# Changing a nanobody against ribosomal protein bL21

The target is bacterial large ribosomal subunit protein bL21: MYAVVVTGGKQYKVTEGDVLFVEKLDAEVDAAIELDNVLAISKDNGEFVVGKPVVEGAKVTAKVLKQGKAKKVVVFKYKPKKHYRKKQGHRQPYTKIQIEKINA

The starting binder is a nanobody, numbered sequentially along its chain: QVQLQESGGGLVQAGGSLRLSCAASGSSISTYTVGWYRQAPGKQRELVAVIVFRFTIYADSVKGRFTISRDNAKNTVYLQMDSLRPEDTAVYYCNAHSTYERGWDYWGQGTQVTVSS

All structures and outcomes here are computed predictions, and none has been checked by experiment.

1. Q: What happens when the binder's CDR2 takes F53H and I57T together? A: The pair is predicted to diminish binding, so the starting design remains the parent. In that design, Phe53 rests against the target's Gln11 and Leu39, and Ile57 against its Tyr2 and Phe48. The variant cannot be placed reliably, leaving its contacts unknown. Smaller, more polar side chains probably suit these largely hydrophobic patches less well, though neither change can be blamed individually.

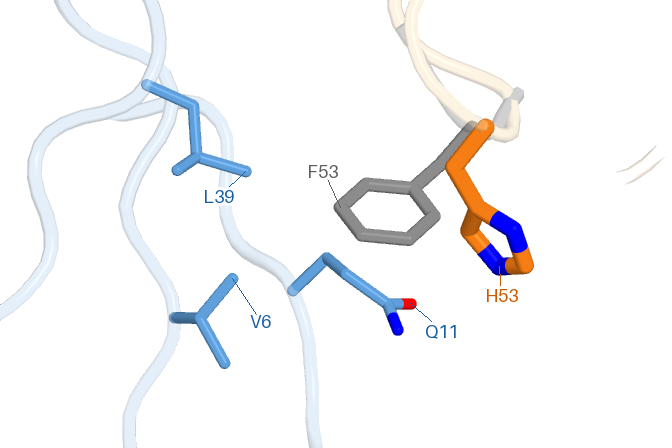
F53H is laid onto the parent's pose, with the old side chain gray, the new one orange, and target Val6, Gln11 and Leu39 blue. Dashes in these pictures mark polar contacts in a single prediction; the description keeps to bonds found in a majority of the models.

2. Q: How do F55I and Y58K, also in CDR2, fare? A: Predicted affinity is essentially unchanged, and the parent stays. Like phenylalanine, Ile55 lies against target Val4, Gln11, Tyr12 and Lys13, which suggests that a nonaromatic hydrophobic side chain can serve here. Binder position 58 only grazes target Phe48 either way. Elsewhere, gains and losses may cancel: for example, binder Tyr100 gains a hydrogen bond to target Gln11, while binder Arg54 loses its bond to that residue's backbone.

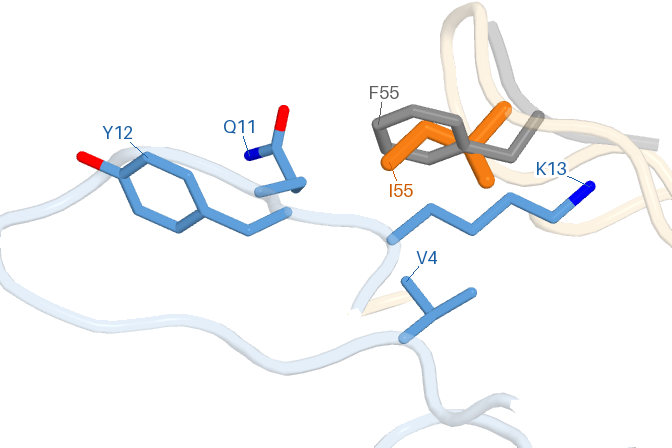
F55I is shown with target Val4, Gln11, Tyr12 and Lys13.

3. Q: What about H97W and D105E in CDR3? A: They are expected to enhance affinity, and the variant becomes the parent. Trp97 keeps the histidine's hydrogen bond to the backbone of target Gly51 and its contact with target Lys52, and also reaches target Val50. Glu105 preserves the aspartate's salt bridge to Lys52 and now lies against that lysine, which also gains a hydrogen bond with binder Asn95. The larger ring and longer acid plausibly enclose this site better, but the trial does not separate their contributions.

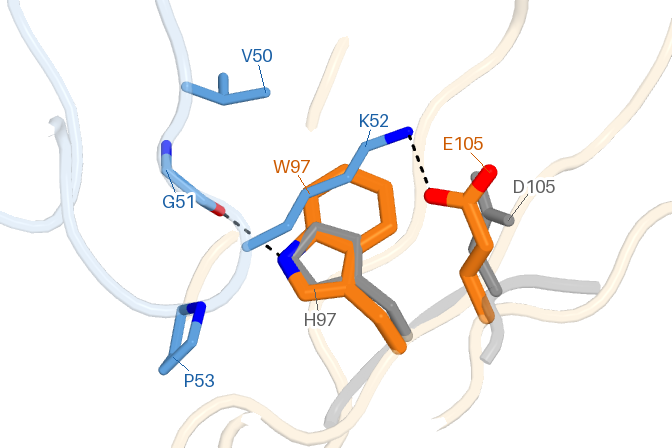
H97W and D105E are shown with target Val50, Gly51, Lys52 and Pro53.

4. Q: Back in CDR2, what do F53L and R54Y do? A: They are expected to reduce affinity and are dropped. In this parent, Phe53 touches target Val6, Gln11 and Leu39, whereas Leu53 reaches only Gln11. Binder Arg54 hydrogen-bonds to the Gln11 backbone, but Tyr54 finds no lasting partner. The cost could come from lost hydrophobic coverage, the lost hydrogen bond, or both.

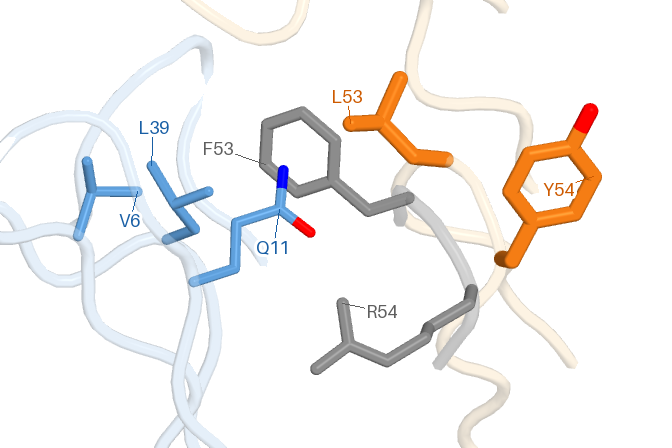
F53L and R54Y appear beside target Val6, Gln11 and Leu39.

5. Q: What follows from Y58S alone in CDR2? A: Predicted binding holds steady, and the change is not adopted. Tyrosine and serine both merely brush target Phe48, and a new hydrogen bond from binder Tyr100 to target Gln11 brings no evident benefit. Together with trial 2, this suggests that the interface asks little of position 58.

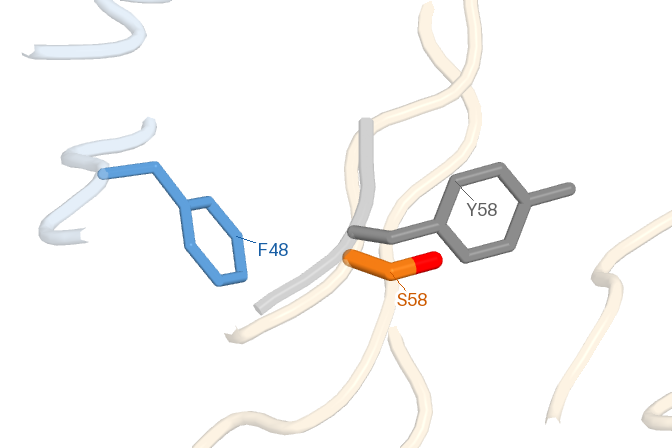
Y58S is shown with target Phe48.

6. Q: How does the binder respond to S98H and E101Y in CDR3? A: This pair is predicted to boost binding, and both changes are carried forward. Before and after, each position has only glancing contact with target Pro53. The contacts do not explain the gain, and neither change can be credited alone.

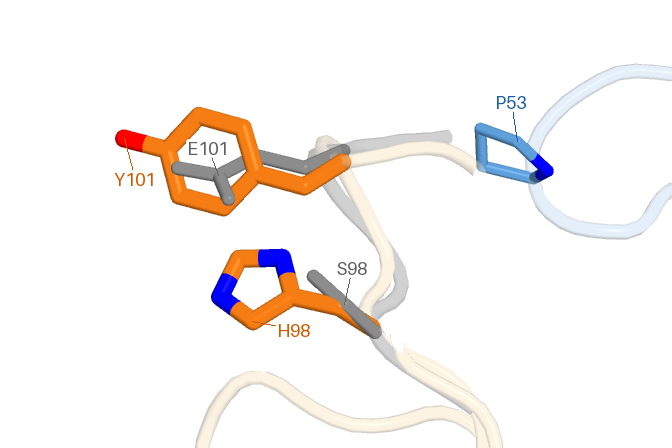
S98H and E101Y appear with target Pro53.

7. Q: Suppose CDR3 now takes N95Q and W97E: what then? A: The combination is expected to reduce affinity sharply and is discarded. In the parent, Asn95 hydrogen-bonds to target Lys52, while Trp97 covers target Val50, Gly51 and Lys52 and bonds to the Gly51 backbone. The variant has no dependable modelled placement. An acid near a lysine may look attractive, but glutamate lacks tryptophan's broad surface and ring NH donor. That may explain the loss, although the longer Gln95 could contribute.

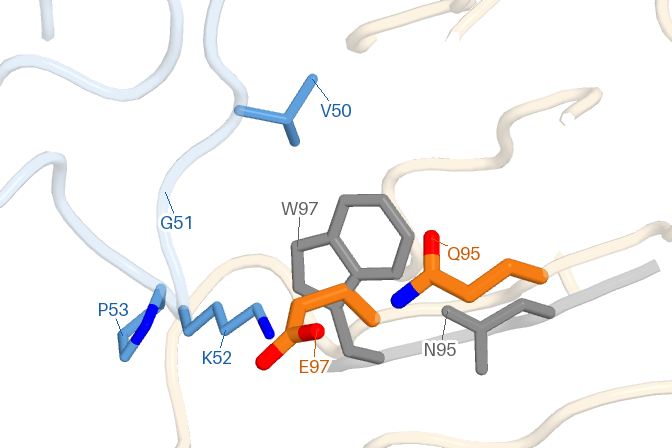
W97E and N95Q are shown with target Val50, Gly51, Lys52 and Pro53.

8. Q: What comes of pairing I57M in CDR2 with W97H in CDR3? A: They are predicted to diminish binding, so the parent stands. Met57 keeps the isoleucine's contacts with target Tyr2 and Phe48 and extends to target Ala40, Ile41 and Ser42. His97 still bonds to the backbone of target Gly51 but no longer lies across target Val50 and Gly51. Binder Tyr37 and Asn95 also lose their hydrogen bonds to target Lys52. Methionine's wider reach apparently does not make up for these losses.

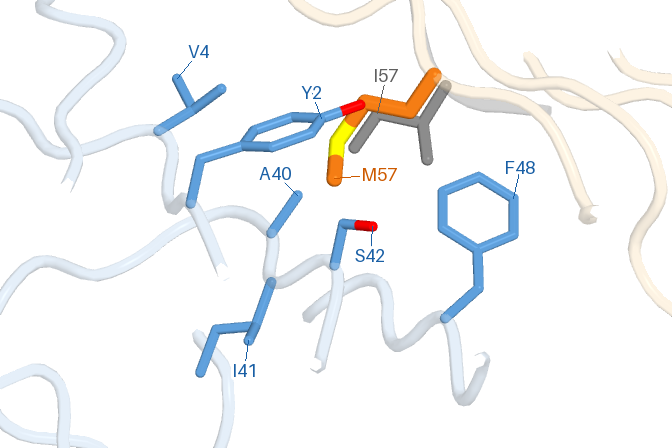
I57M is shown with target Tyr2, Val4, Ala40, Ile41, Ser42 and Phe48.

9. Q: And F53L in CDR2 with R102N in CDR3? A: These are predicted to diminish binding greatly, and neither is kept. Leu53 still meets target Gln11 and Leu39, and Asn102 meets target Pro53 as arginine does. Binder Arg54 even gains a hydrogen bond to Gln11, and binder Tyr100 a contact with target Val6. The contacts leave so large a drop unexplained.

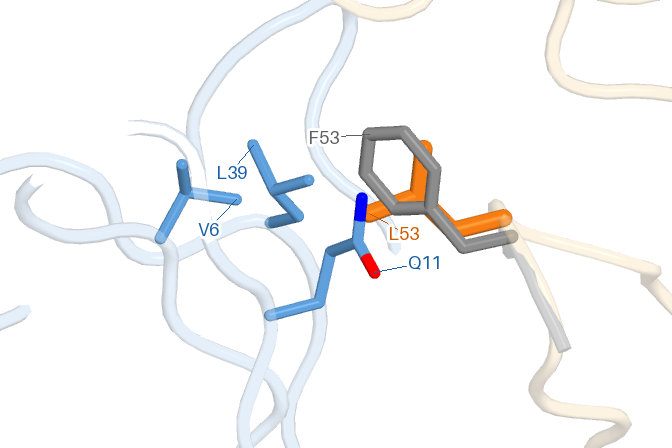
F53L appears with target Val6, Gln11 and Leu39.

10. Q: What does T56P do in CDR2? A: Proline is expected to enhance affinity here, and it joins the parent. Like threonine, it hardly reaches target Tyr2, but nearby binder Val52 gains a contact with target Val4. Because proline restricts the backbone, it may hold the loop in a shape that presents its neighbours better.

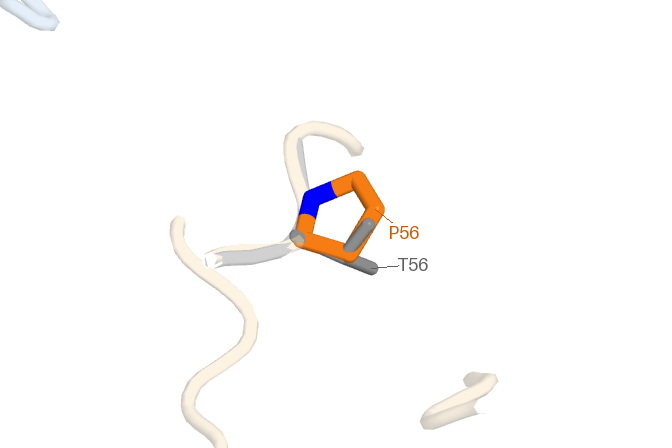
T56P is shown with no target residue near enough to be drawn.

11. Q: What if CDR3 takes W97H by itself? A: The change is expected to reduce affinity, and tryptophan stays. Histidine retains the hydrogen bond to the backbone of target Gly51 and the contact with target Lys52, but gives up the close fit over target Val50 and Gly51. Binder Asn95 again loses its bond to Lys52. This isolates a benefit of Trp97, probably from a larger ring that covers the strand and supports the surrounding polar contacts.

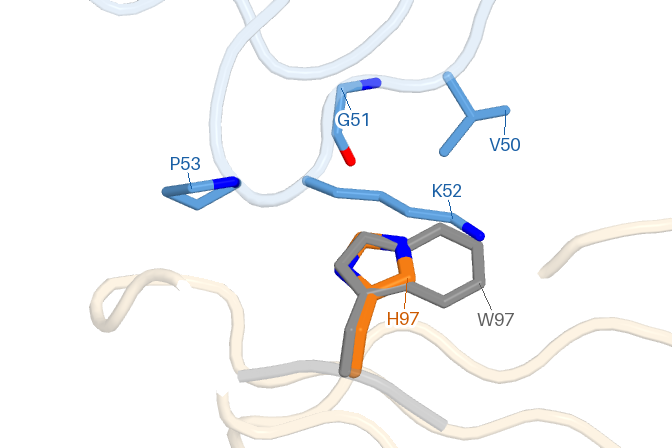
W97H is shown with target Val50, Gly51, Lys52 and Pro53.

12. Q: How does V50Y in the binder's CDR2 turn out? A: It is predicted to diminish binding severely and is set aside. The binder's Val50 nestles against the target's Phe48 and Val50, whereas the tyrosine variant cannot be positioned with confidence. A likely reason is that the space fits a compact hydrophobic group and cannot hold a bulky ring with a hydroxyl.

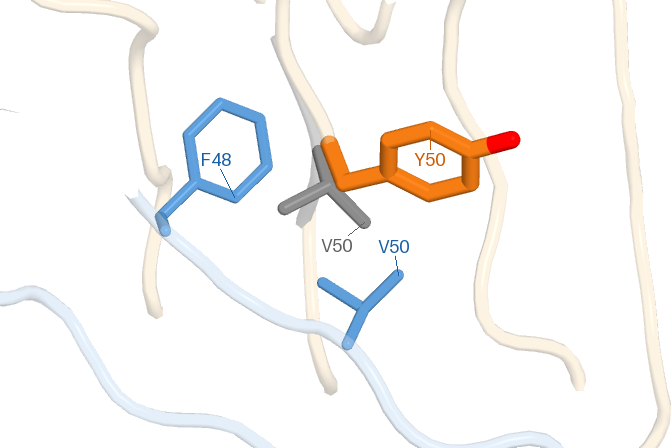
The binder's V50Y appears with target Phe48 and Val50.

13. Q: What is the effect of Y100R in CDR3? A: It is predicted to boost binding, giving a new parent. Both side chains only skim target Pro53, and binder Trp97 loses some contact with target Gly51 while keeping its hydrogen bond. Added positive charge or altered loop behaviour might matter, but the contacts offer no explanation.

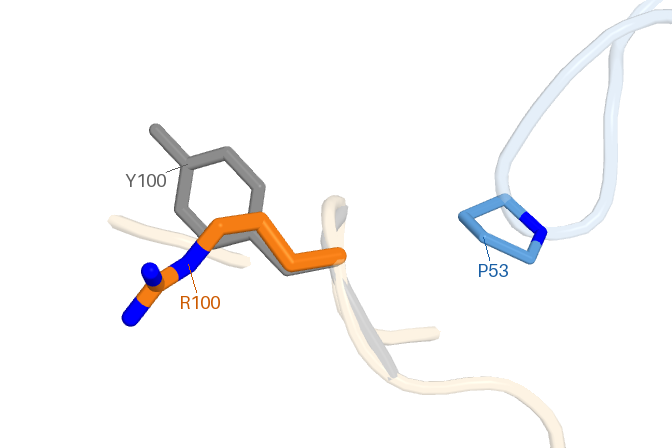
Y100R is shown with target Pro53.

14. Q: Where does F53N alone, in CDR2, lead? A: Asparagine is expected to reduce affinity, so Phe53 remains. Asn53 stays against target Gln11 and adds a hydrogen bond to it, but loses the ring's contact with target Leu39. Hydrophobic coverage seems worth more here, perhaps because polar groups must give up bonds to water before bonding to each other.

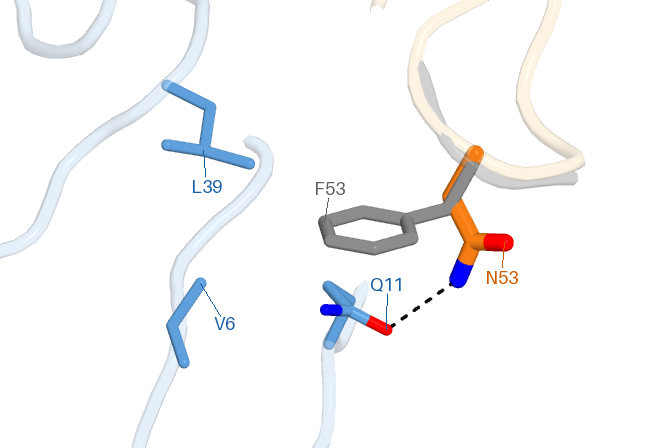
F53N appears beside target Val6, Gln11 and Leu39.

15. Q: What about F55H, further along CDR2? A: This change is predicted to diminish binding and is not retained. His55 keeps the phenylalanine's contacts with target Val4 and Lys13 but loses those with target Gln11 and Tyr12. Since isoleucine preserves them all in trial 2, hydrophobic character appears to matter more than having a ring.

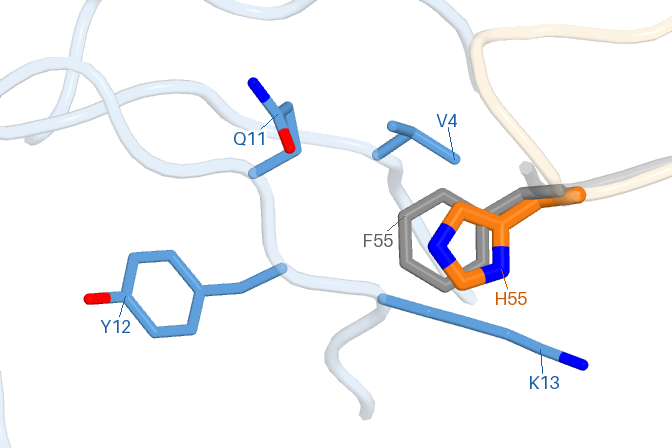
F55H is shown with target Val4, Gln11, Tyr12 and Lys13.

16. Q: What happens when F53L in CDR2 accompanies W97H in CDR3? A: Together they are expected to reduce affinity steeply, and the parent is kept. Leu53 still touches target Gln11 and Leu39, while His97 loses target Val50. Framework contacts disappear too: binder Tyr37 with target Lys52, binder Leu47 with target Val50, and binder Asp60 with target Gly46. W97H alone costs less in trial 11, albeit on an earlier parent, which suggests that leucine is a poor substitute for Phe53 even when it reaches the same residues.

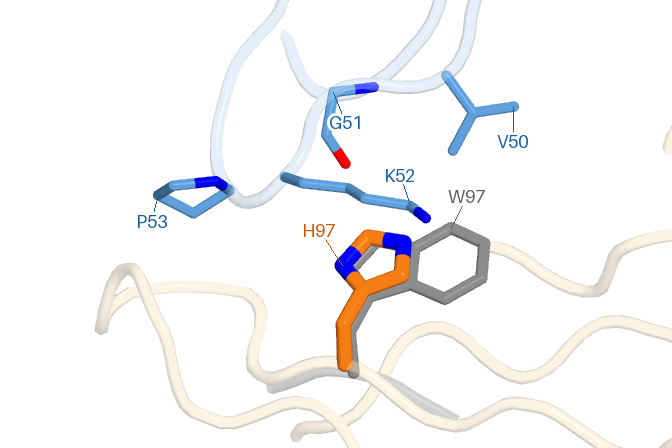
W97H appears with target Val50, Gly51, Lys52 and Pro53.

17. Q: How do V52L in CDR2 and Y101I in CDR3 work out? A: The pair is predicted to diminish binding substantially and is dropped. Leu52 keeps the valine's contacts with target Val4 and Leu39, and position 101 remains at the fringe of target Pro53. However, binder Val50, Phe53 and Phe55 lose contact with target Phe48, Leu39 and Tyr12, respectively. The larger leucine may push its neighbours away from the surface, though removing Tyr101 could also matter.

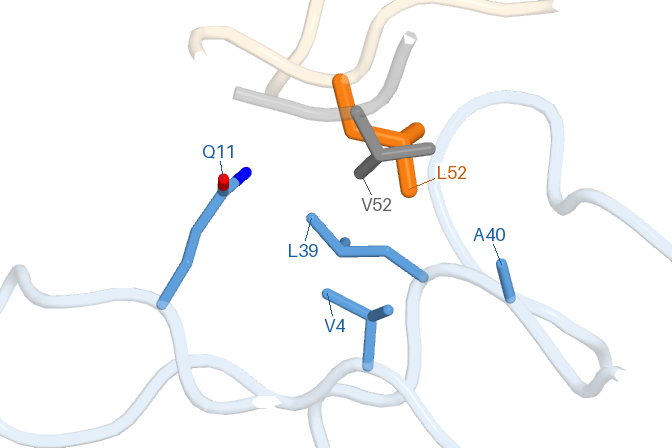
V52L is shown with target Val4, Gln11, Leu39 and Ala40.

18. Q: What does R102K do in CDR3? A: Expected affinity stays about level, and arginine is retained. Lys102 still rests against target Pro53 but lacks the arginine's salt bridge with target Glu56. That bridge therefore seems to contribute little, as is common for charge pairs exposed to water.

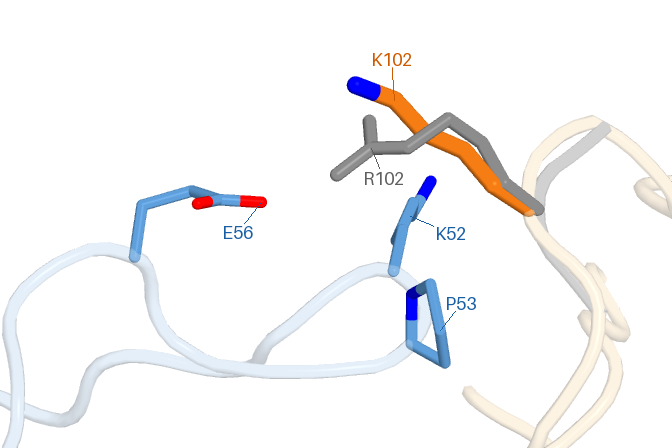
R102K appears with target Lys52, Pro53 and Glu56.

The best design carries T56P, H97W, S98H, Y100R, E101Y and D105E. Together they are expected to enhance affinity greatly over the start, and the interface is modelled with confidence.

Its sequence is: QVQLQESGGGLVQAGGSLRLSCAASGSSISTYTVGWYRQAPGKQRELVAVIVFRFPIYADSVKGRFTISRDNAKNTVYLQMDSLRPEDTAVYYCNAWHTRYRGWEYWGQGTQVTVSS

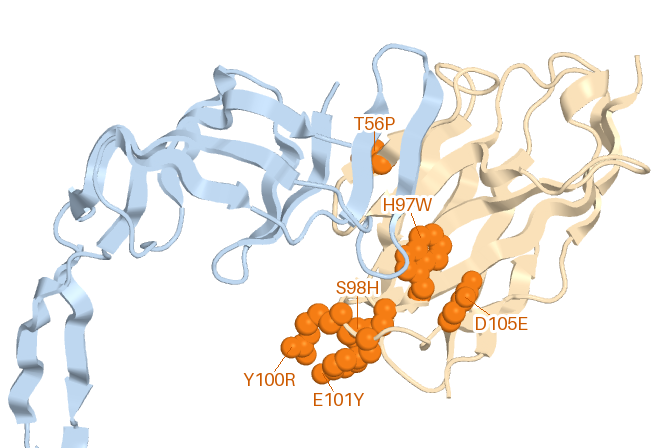
The final complex shows the target in pale blue and the binder in pale orange, with side chains that differ from the start as orange spheres.

What, then, does this target want from a binder? The predictions favor a closely fitted hydrophobic CDR2 against the target's strands. Binder Val50 and Ile57, with framework Leu47, gather around target Phe48, while binder Val52, Phe53 and Phe55 cover the area around target Val4, Gln11 and Leu39. Phenylalanine does best among the residues tried at position 53, and position 55 appears to accept either phenylalanine or isoleucine. Binder Arg54 supplies a hydrogen bond to the target's backbone, and proline is favored at 56, possibly for loop shape.

In CDR3, the predictions favor tryptophan at 97, covering target Val50 and Lys52 and bonding to the backbone between them. Binder Asn95, Glu105 and framework Tyr37 give that lysine polar partners. Either arginine or lysine serves at binder position 102. The binder's Arg100 and its pairing of His98 with Tyr101 are also favored, despite little direct contact.

The predictions argue against polar replacements at binder positions 53 and 55, a smaller side chain at 97, and extra bulk at 50 and possibly 52. A new hydrogen bond or a wider reach is not enough to improve predicted binding when it comes at the expense of this hydrophobic fit.